# Nanobody replacements against a Bacillaceae PD-(D/E)XK endonuclease

The surface this nanobody covers is a patch of strands and loops with helical segments alongside, mixing exposed aromatic side chains with polar and charged ones. It belongs to a group I intron-associated PD-(D/E)XK endonuclease from Bacillaceae.

Target sequence: MNEAKKNSHMVGTVSELSVMLEYAKRGYTINLPTTPARYDFIAEKDGRSVKVQVKHGSTFNGERELLGFSKTPYNKRDVDVIAMFDSNDGTIYYIPTDHVEGMTSIRLRIEPYLYSVKSEKALIAEHYKKFIG

Starting nanobody (VHH): QVQLAESGGGLVQAGGSLRLSCAASGRGVRIAIMGWFRQAPGKERDFVAGIFWDSGSTYYADSVKGRFTITRDNYKNTLYLQMDSLKPEDTAVYYCKGKFEDYDTDLIFDVWGQGTLVTVSS

A model of the two together, with the target as the first chain:
């Protein structure tokens, strides 16, 4: 139990650092809050800012989908983008918060075969690969 | 600390039914998702069914869709799997898995049960 909690903490930290790196590589200044905030960082470039909340995309049923959870419903007033990090292959999915407004969970369907997406409420992961700055 | 306790496994004839239960115990956590996995002899552990705890949204492996029904009881923090029209190929150890969020740290972690054996005879 304590080991499971330690592992979850490390994965969360890796996810945050990985997403910040992608913004930094694109020339954004990374601004970290010194007090608790709904977002993990603000990325700023050319007078524009993006409030980013990072989620470790974890699997539950193998590698068919990524899951992200929040105790507090997602709210576009507090966060502009949910960035979900897939630690399996390093992919980052960029989800506009208004696509998940009011939800406490995100399910990104990674469809590795010919079937169409079958699950209601699942987002199609391929639609969220484009960077949002 | 969080513990998962499965029950309800046993021997059943093909075409029969069985209901598995998995009780989640522990303080200071929120259940995010729970589900069932199974491992047949000589095979890897495969996903069977899952349920998002708050919404009740469910999903199933193709091999069990239409035959198995996953449900939960929010009050008892208990997960169920109703298995109908059982086939010999459903023979496996069935594992409960939960993904939990710690209220104090907001970290997310997985817990596995110890498994319950289901044997389907022809």
């Amino acid at each position: 139990m304590n080991e499971a909690k330690k592992n979850s903490h490390m994965v969360g930290t890796v996810s945050e650092l990985s997403v910040m790196l992608e913004y930094a590589k694109r020339g954004y200044t990374i601004n970290l809050p010194t007090t608790p905030a709904r977002y993990d960082f603000i990325a700023e470039k050319d007078g524009r800012s993006v409030k980013v909340q990072v989620k470790h995309g974890s699997t539950f049923n193998g590698e068919r989908e990524l899951l992200g959870f929040s105790k507090t419903p997602y709210n576009k007033r507090d966060v502009d983008v949910i960035a979900m990090f897939d630690s399996n292959d390093g992919t980052i999915y960029y989800i506009p918060t208004d696509h998940v407004e009011g939800m406490t969970s995100i399910r990104l369907r990674i469809e590795p075969y010919l079937y169409s997406v079958k699950s209601e409420k699942a987002l199609i992961a391929e639609h969220y690969k484009k960077f949002i700055g | 600390q969080v513990q998962l306790a499965e029950s309800g496994g046993g021997l059943v004839q093909a075409g029969g039914s069985l209901r598995l239960s998995c009780a989640a115990s522990g303080r200071g956590v929120r259940i995010a998702i729970m589900g069932w996995f199974r491992q047949a002899p000589g095979k890897e552990r495969d996903f069977v069914a899952g349920i998002f705890w708050d919404s009740g949204s469910t999903y199933y492996a193709d091999s069990v869709k239409g035959r198995f029904t996953i449900t939960r009881d929010n009050y008892k923090n208990t997960l169920y799997l109703q298995m109908d029209s059982l086939k010999p190929e459903d023979t496996a150890v069935y594992y409960c898995k939960g993904k939990f969020e710690d209220y104090d740290t907001d970290l997310i972690f997985d817990v596995w049960g110890q498994g319950t054996l289901v044997t389907v005879s022809s």

Numbering is sequential along each chain and follows no antibody scheme. All structures and outcomes here come from computation, and none from experiment.

At the start, the nanobody's three CDR loops and its framework residues Phe37 and Phe47 gather around target Phe60 and Phe69. CDR2 extends to target Arg107, while CDR3 reaches target Lys71 and the helix bearing Lys5 and Ser8. Each variant is made from the current lead, the best design up to that point.

## Lys99→Ile

With Lys99→Ile in CDR3, the design ranks lower than the start, which remains the current lead. The lysine hydrogen-bonds to target Ser58 and lies against Phe60 and Phe69, whereas the isoleucine variant cannot be placed reliably. A short, branched side chain probably cannot supply both the reach and the polar tip.

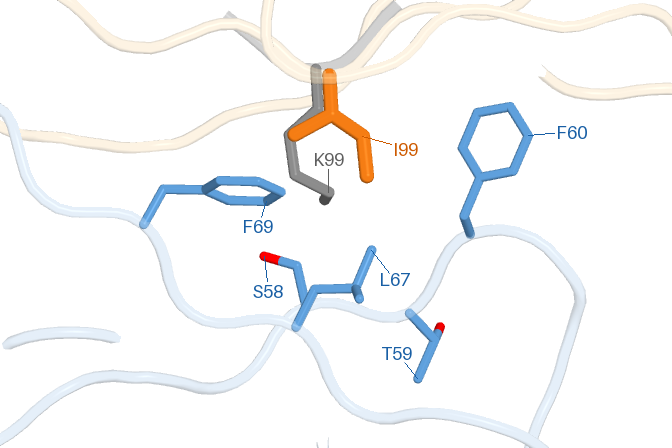
Lys99→Ile, with the old side chain in gray, the new one in orange, and target Ser58, Thr59, Phe60, Leu67 and Phe69 in blue. The close-ups each come from a single predicted structure, whose polar contacts are dashed; some don't hold up in repeat predictions, and the text doesn't count them.

## Ser57→Asp

Ser57→Asp in CDR2 makes the modelled interaction stronger. The serine only grazes target Glu120, but the aspartate forms salt bridges with target Arg107 and Lys121. Pairing a negative charge with these basic residues is the likely benefit, and Asp57 is carried forward.

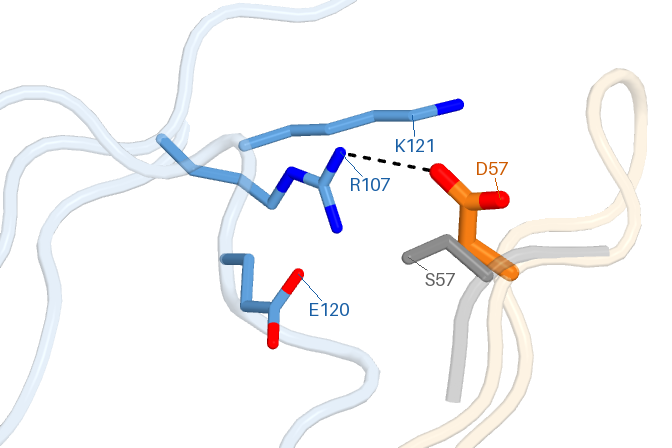
Ser57→Asp beside target Arg107, Glu120 and Lys121.

## Val29→Ser/Phe109→Leu

Computed binding goes up with Val29→Ser/Phe109→Leu, and both replacements join the current lead. Position 29 in CDR1 has no lasting contact with the target in either form, and position 109 in CDR3 rests on target Ala4 and Lys5 in both. Elsewhere, binder Glu101 gains a hydrogen bond to the backbone of target Lys71. The contacts do not reveal which replacement is responsible.

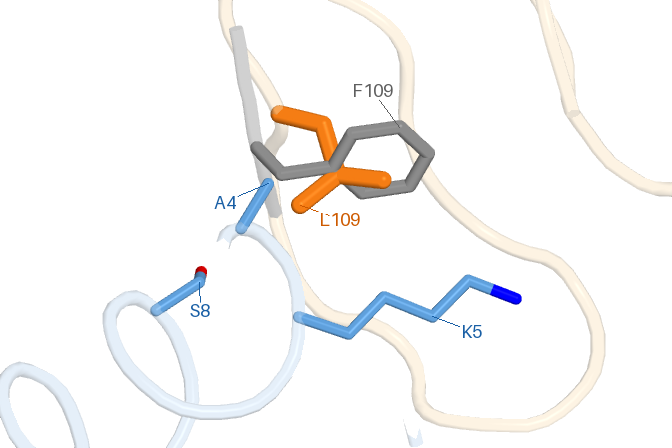
Phe109→Leu beside target Ala4, Lys5 and Ser8.

## Leu109→Ile

Leu109→Ile leaves the ranking about the same, so leucine stays. Isoleucine keeps the contact with target Lys5 but not the one with Ala4, which suggests that this spot tolerates some variation in hydrophobic shape.

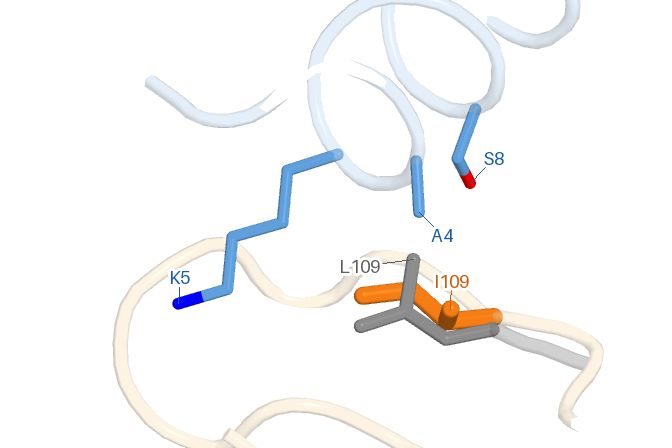
Leu109→Ile with target Ala4, Lys5 and Ser8.

## Asp57→Glu/Lys97→Ile

The Asp57→Glu/Lys97→Ile variant is expected to be a much weaker binder and is dropped. In the current lead, Asp57 pairs with target Arg107 and Lys121, while Lys97 in CDR3 lies against target Phe60 and hydrogen-bonds to its backbone. The variant has no dependable binding geometry. Isoleucine cannot make that side-chain hydrogen bond, and the longer glutamate may fit less well, but their effects cannot be separated.

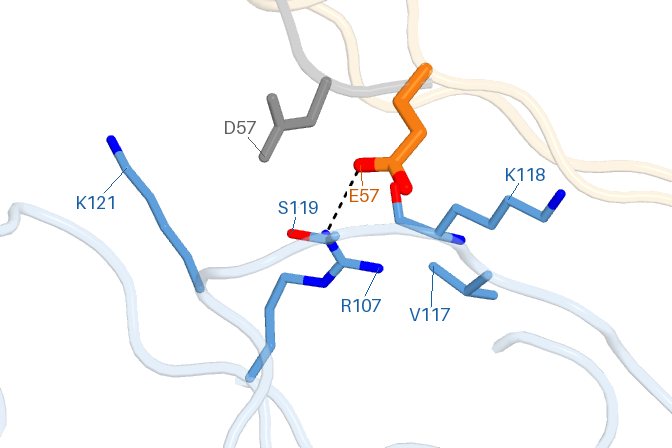
Asp57→Glu with target Arg107, Val117, Lys118, Ser119 and Lys121.

## Met34→His

Met34→His in CDR1 sends computed binding sharply down, and methionine is retained. It only brushes target Phe60, so direct contacts do not explain why the histidine variant cannot be positioned with confidence. This position usually points into a nanobody's core, where a polar ring could disturb the support for the loops.

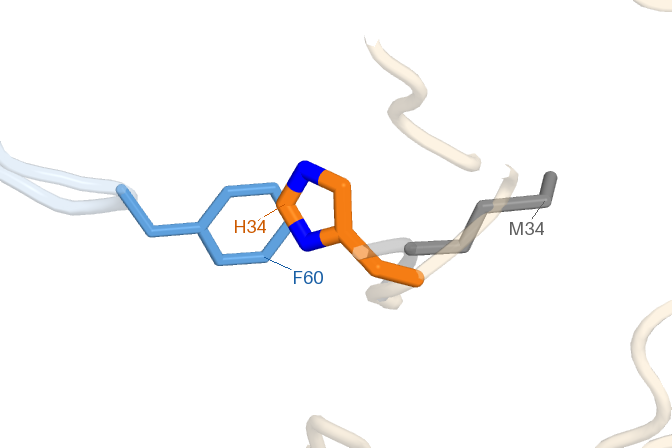
Met34→His near target Phe60, with the variant laid onto the earlier design's pose.

## Phe52→Gly

The modelled interaction gets weaker with Phe52→Gly in CDR2, so the current lead stands. The ring sits against target Leu67, Phe69 and Arg107, whereas glycine makes no persistent contact, and the nanobody shifts. Binder Arg30 loses its hold on target Ser70 and Lys71, and binder Ala32 leaves target Phe69. New contacts from binder Lys99 and Glu101 apparently do not make up for this.

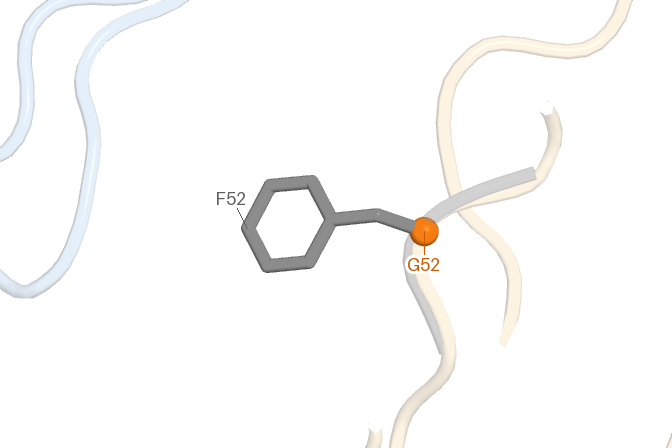
Phe52→Gly, with the old binder laid onto the new pose and no target residue close enough to draw.

## Arg30→His/Lys97→Gln

Arg30→His/Lys97→Gln ranks far lower and is not kept. Arg30 in CDR1 hydrogen-bonds to the backbone of target Ser70 and leans on Lys71, and binder Lys97 bonds to the backbone of target Phe60. With both shortened, the model yields no trustworthy complex. Both variants that replace Lys97 fare badly, which hints that it matters, although neither isolates it.

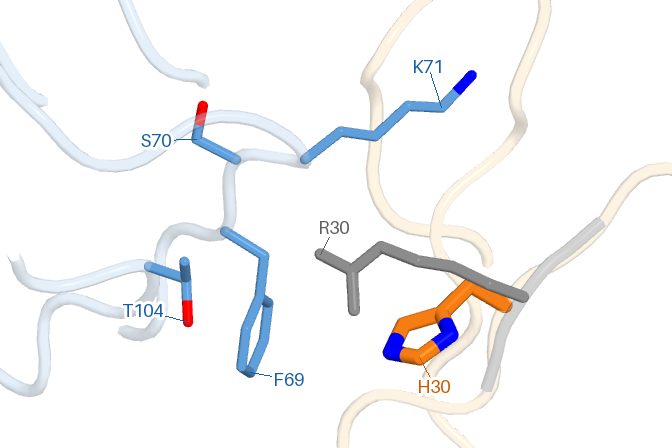
Arg30→His with target Phe69, Ser70, Lys71 and Thr104.

## Ala32→Leu

Ala32→Leu in CDR1 is expected to give a stronger binder, and it becomes the current lead. Both side chains touch target Phe69, but leucine plausibly covers more of the ring. Binder Ile33 now reaches target Leu67, and binder Tyr59 hydrogen-bonds to target Glu65 and touches Arg107. The gain comes despite losses in CDR3, where Glu101 and Tyr103 give up hydrogen bonds to target Lys71 and Asp102 loses its salt bridge with target Lys5.

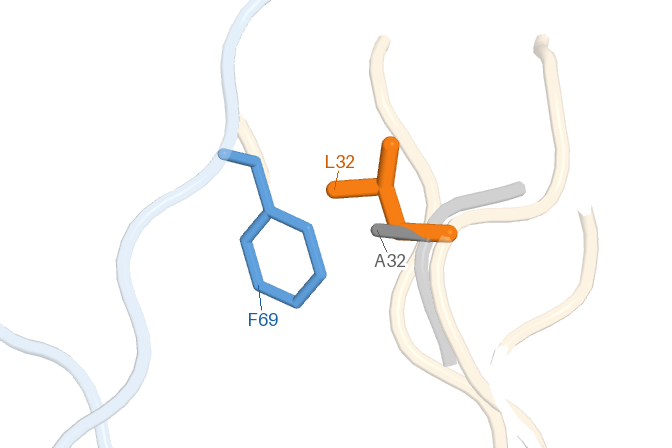
Ala32→Leu beside target Phe69.

## Ser55→Asp

With Ser55→Asp in CDR2, the design ranks higher, and the replacement is kept. The serine has no stable partner, while the aspartate forms salt bridges with target Arg107 and Lys121. Binder Asp54 and Asp57 also pair with Arg107 in this model. The acidic cluster seems to outweigh the packing lost by binder Ile33, Phe52 and Tyr59 against target Leu67, Ser105 and Arg107, respectively.

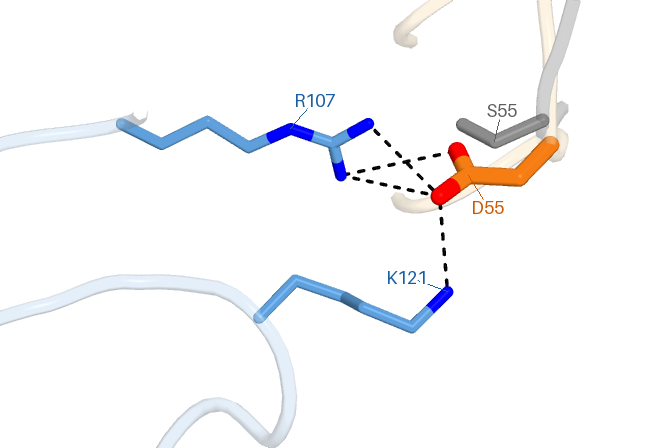
Ser55→Asp with target Arg107 and Lys121.

## Gly35→Trp

Gly35→Trp in CDR1 makes the modelled interaction much weaker, and glycine stays. Tryptophan presses on target Phe60, which glycine scarcely reaches, but binder Ile33 loses its own contact with that ring. Binder Phe47 also leaves target Asn61, and binder Tyr59 loses its hydrogen bond to target Glu65. The bulky indole probably crowds the space that receives Phe60.

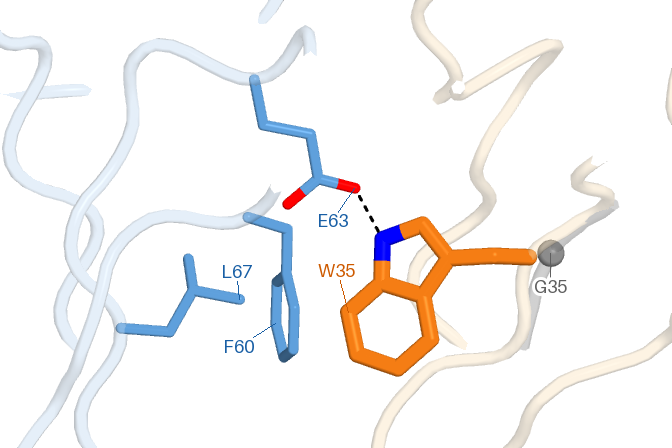
Gly35→Trp with target Phe60, Glu63 and Leu67, the old binder laid onto the new pose.

## Leu107→Asp

Computed binding is essentially unchanged by Leu107→Asp in CDR3, which is not adopted. Leucine rests on target Ser8, aspartate hardly meets it, and binder Tyr59 loses its packing against target Glu65. The contact with Ser8 therefore appears to contribute little.

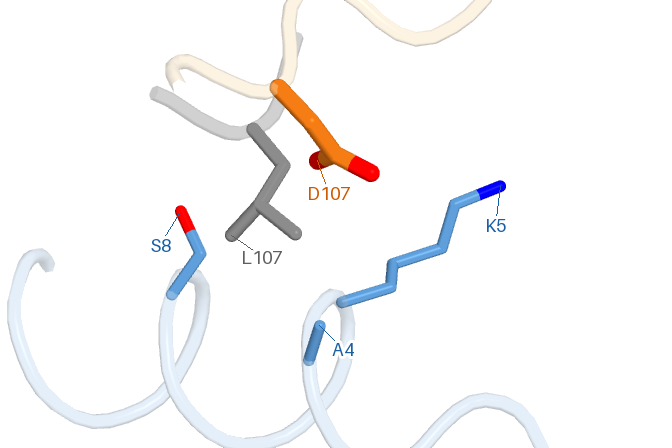
Leu107→Asp with target Ala4, Lys5 and Ser8.

## Asp57→Ser/Glu101→Lys

Asp57→Ser/Glu101→Lys ranks far below the current lead and is set aside. Position 57 trades its salt bridge with target Arg107 for a hydrogen bond. In CDR3, Glu101 lies against target Lys71, whereas the new lysine only skims target Phe69. Binder Arg30 loses contact with Lys71, and binder Phe52 and Lys99 with Phe69. Both replacements make the binder more positive opposite basic target residues, a plausible cause, though their shares are unknown.

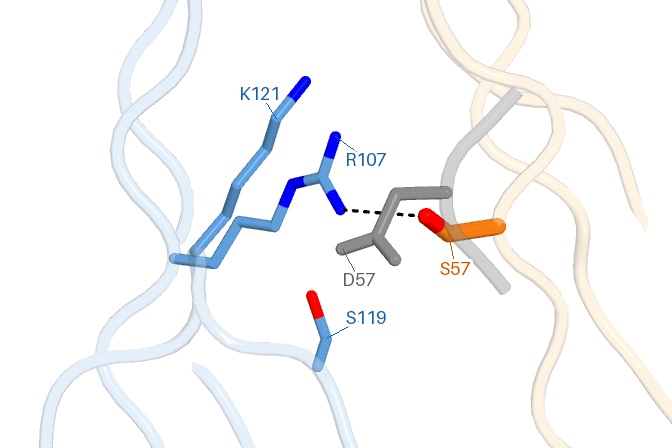
Asp57→Ser with target Arg107, Ser119 and Lys121.

## Lys99→Arg

Computed binding goes down with Lys99→Arg, so lysine remains. Arginine keeps the hydrogen bond to the backbone of target Thr59 and the contacts with Phe60 and Phe69, and adds a bond to Ser58. Binder Ile33, Tyr59 and Leu107 gain contacts, but binder Phe47 parts from target Phe60, and Tyr59 from target Glu65. These mixed changes offer no clear explanation, although the larger head group may unsettle its neighbours.

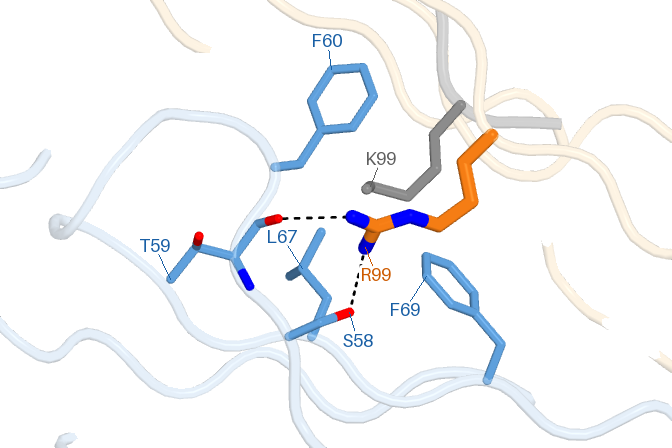
Lys99→Arg with target Ser58, Thr59, Phe60, Leu67 and Phe69.

## Tyr103→Leu

Tyr103→Leu in CDR3 ranks about level with the current lead, which keeps its tyrosine. Either side chain makes only glancing contact with target Lys71, consistent with a peripheral position.

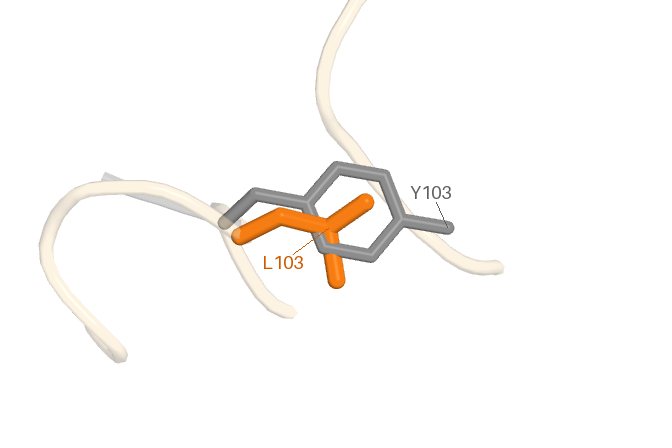
Tyr103→Leu, with no target residue close enough to draw.

## Phe52→Gln

With Phe52→Gln, the nanobody is expected to be a far weaker binder, and phenylalanine is retained. The ring's packing against target Leu67, Phe69 and Arg107 gives way to faint contacts with Phe69, Ser105 and Arg107. Binder Asp54 and Asp55 also lose their salt bridges to Arg107. Together with the glycine variant, this suggests that the site needs a large nonpolar surface, which may also help position the arginine.

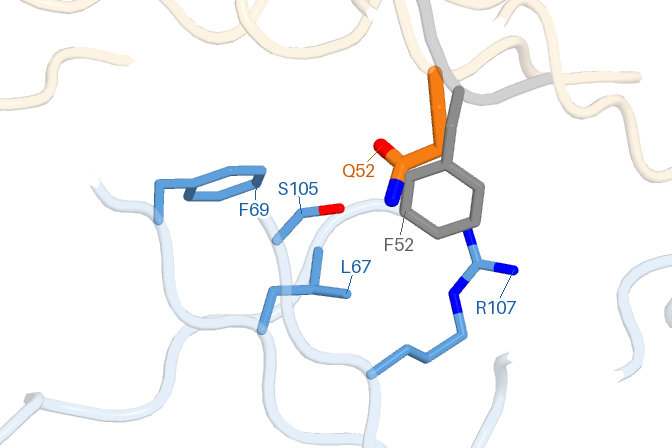
Phe52→Gln with target Leu67, Phe69, Ser105 and Arg107.

## Val29→Ser/Ala32→Leu/Ser55→Asp/Ser57→Asp/Phe109→Leu

The best design overall carries these replacements. It ranks far higher than the start, and its interface is predicted with confidence.

Final nanobody: QVQLAESGGGLVQAGGSLRLSCAASGRGSRILIMGWFRQAPGKERDFVAGIFWDDGDTYYADSVKGRFTITRDNYKNTLYLQMDSLKPEDTAVYYCKGKFEDYDTDLILDVWGQGTLVTVSS

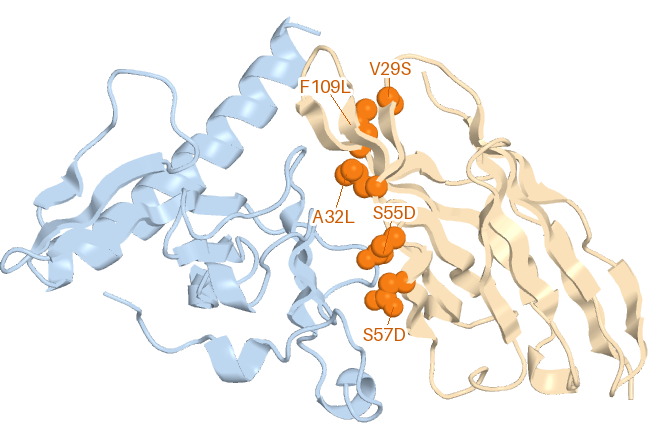
The whole final complex, with the target in pale blue, the binder in pale orange and the side chains that differ from the start as orange spheres.

The predictions favor a binder that surrounds target Phe60 and Phe69 with nonpolar side chains. Binder Ile33, Phe37 and Phe47 meet Phe60, while Leu32, Ile108 and the ring of Phe52 meet Phe69. Binder Lys97 and Lys99 add packing and hydrogen bonds to the target backbone. Lysine is preferred to isoleucine or arginine at 99, while the case for Lys97 rests on paired replacements.

They also favor acidic side chains opposite the target's basic ones, above all aspartates at binder positions 55 and 57, facing target Arg107 and Lys121. Binder Asp54 joins that cluster, and binder Glu101 and Asp106 sit by target Lys71. Binder positions 103, 107 and 109 tolerate the replacements tried. The changes to avoid in the binder are a bulky residue at 35, histidine at 34, a tiny or polar residue at 52, and probably any shift toward positive charge opposite target Arg107, Lys121 and Lys71.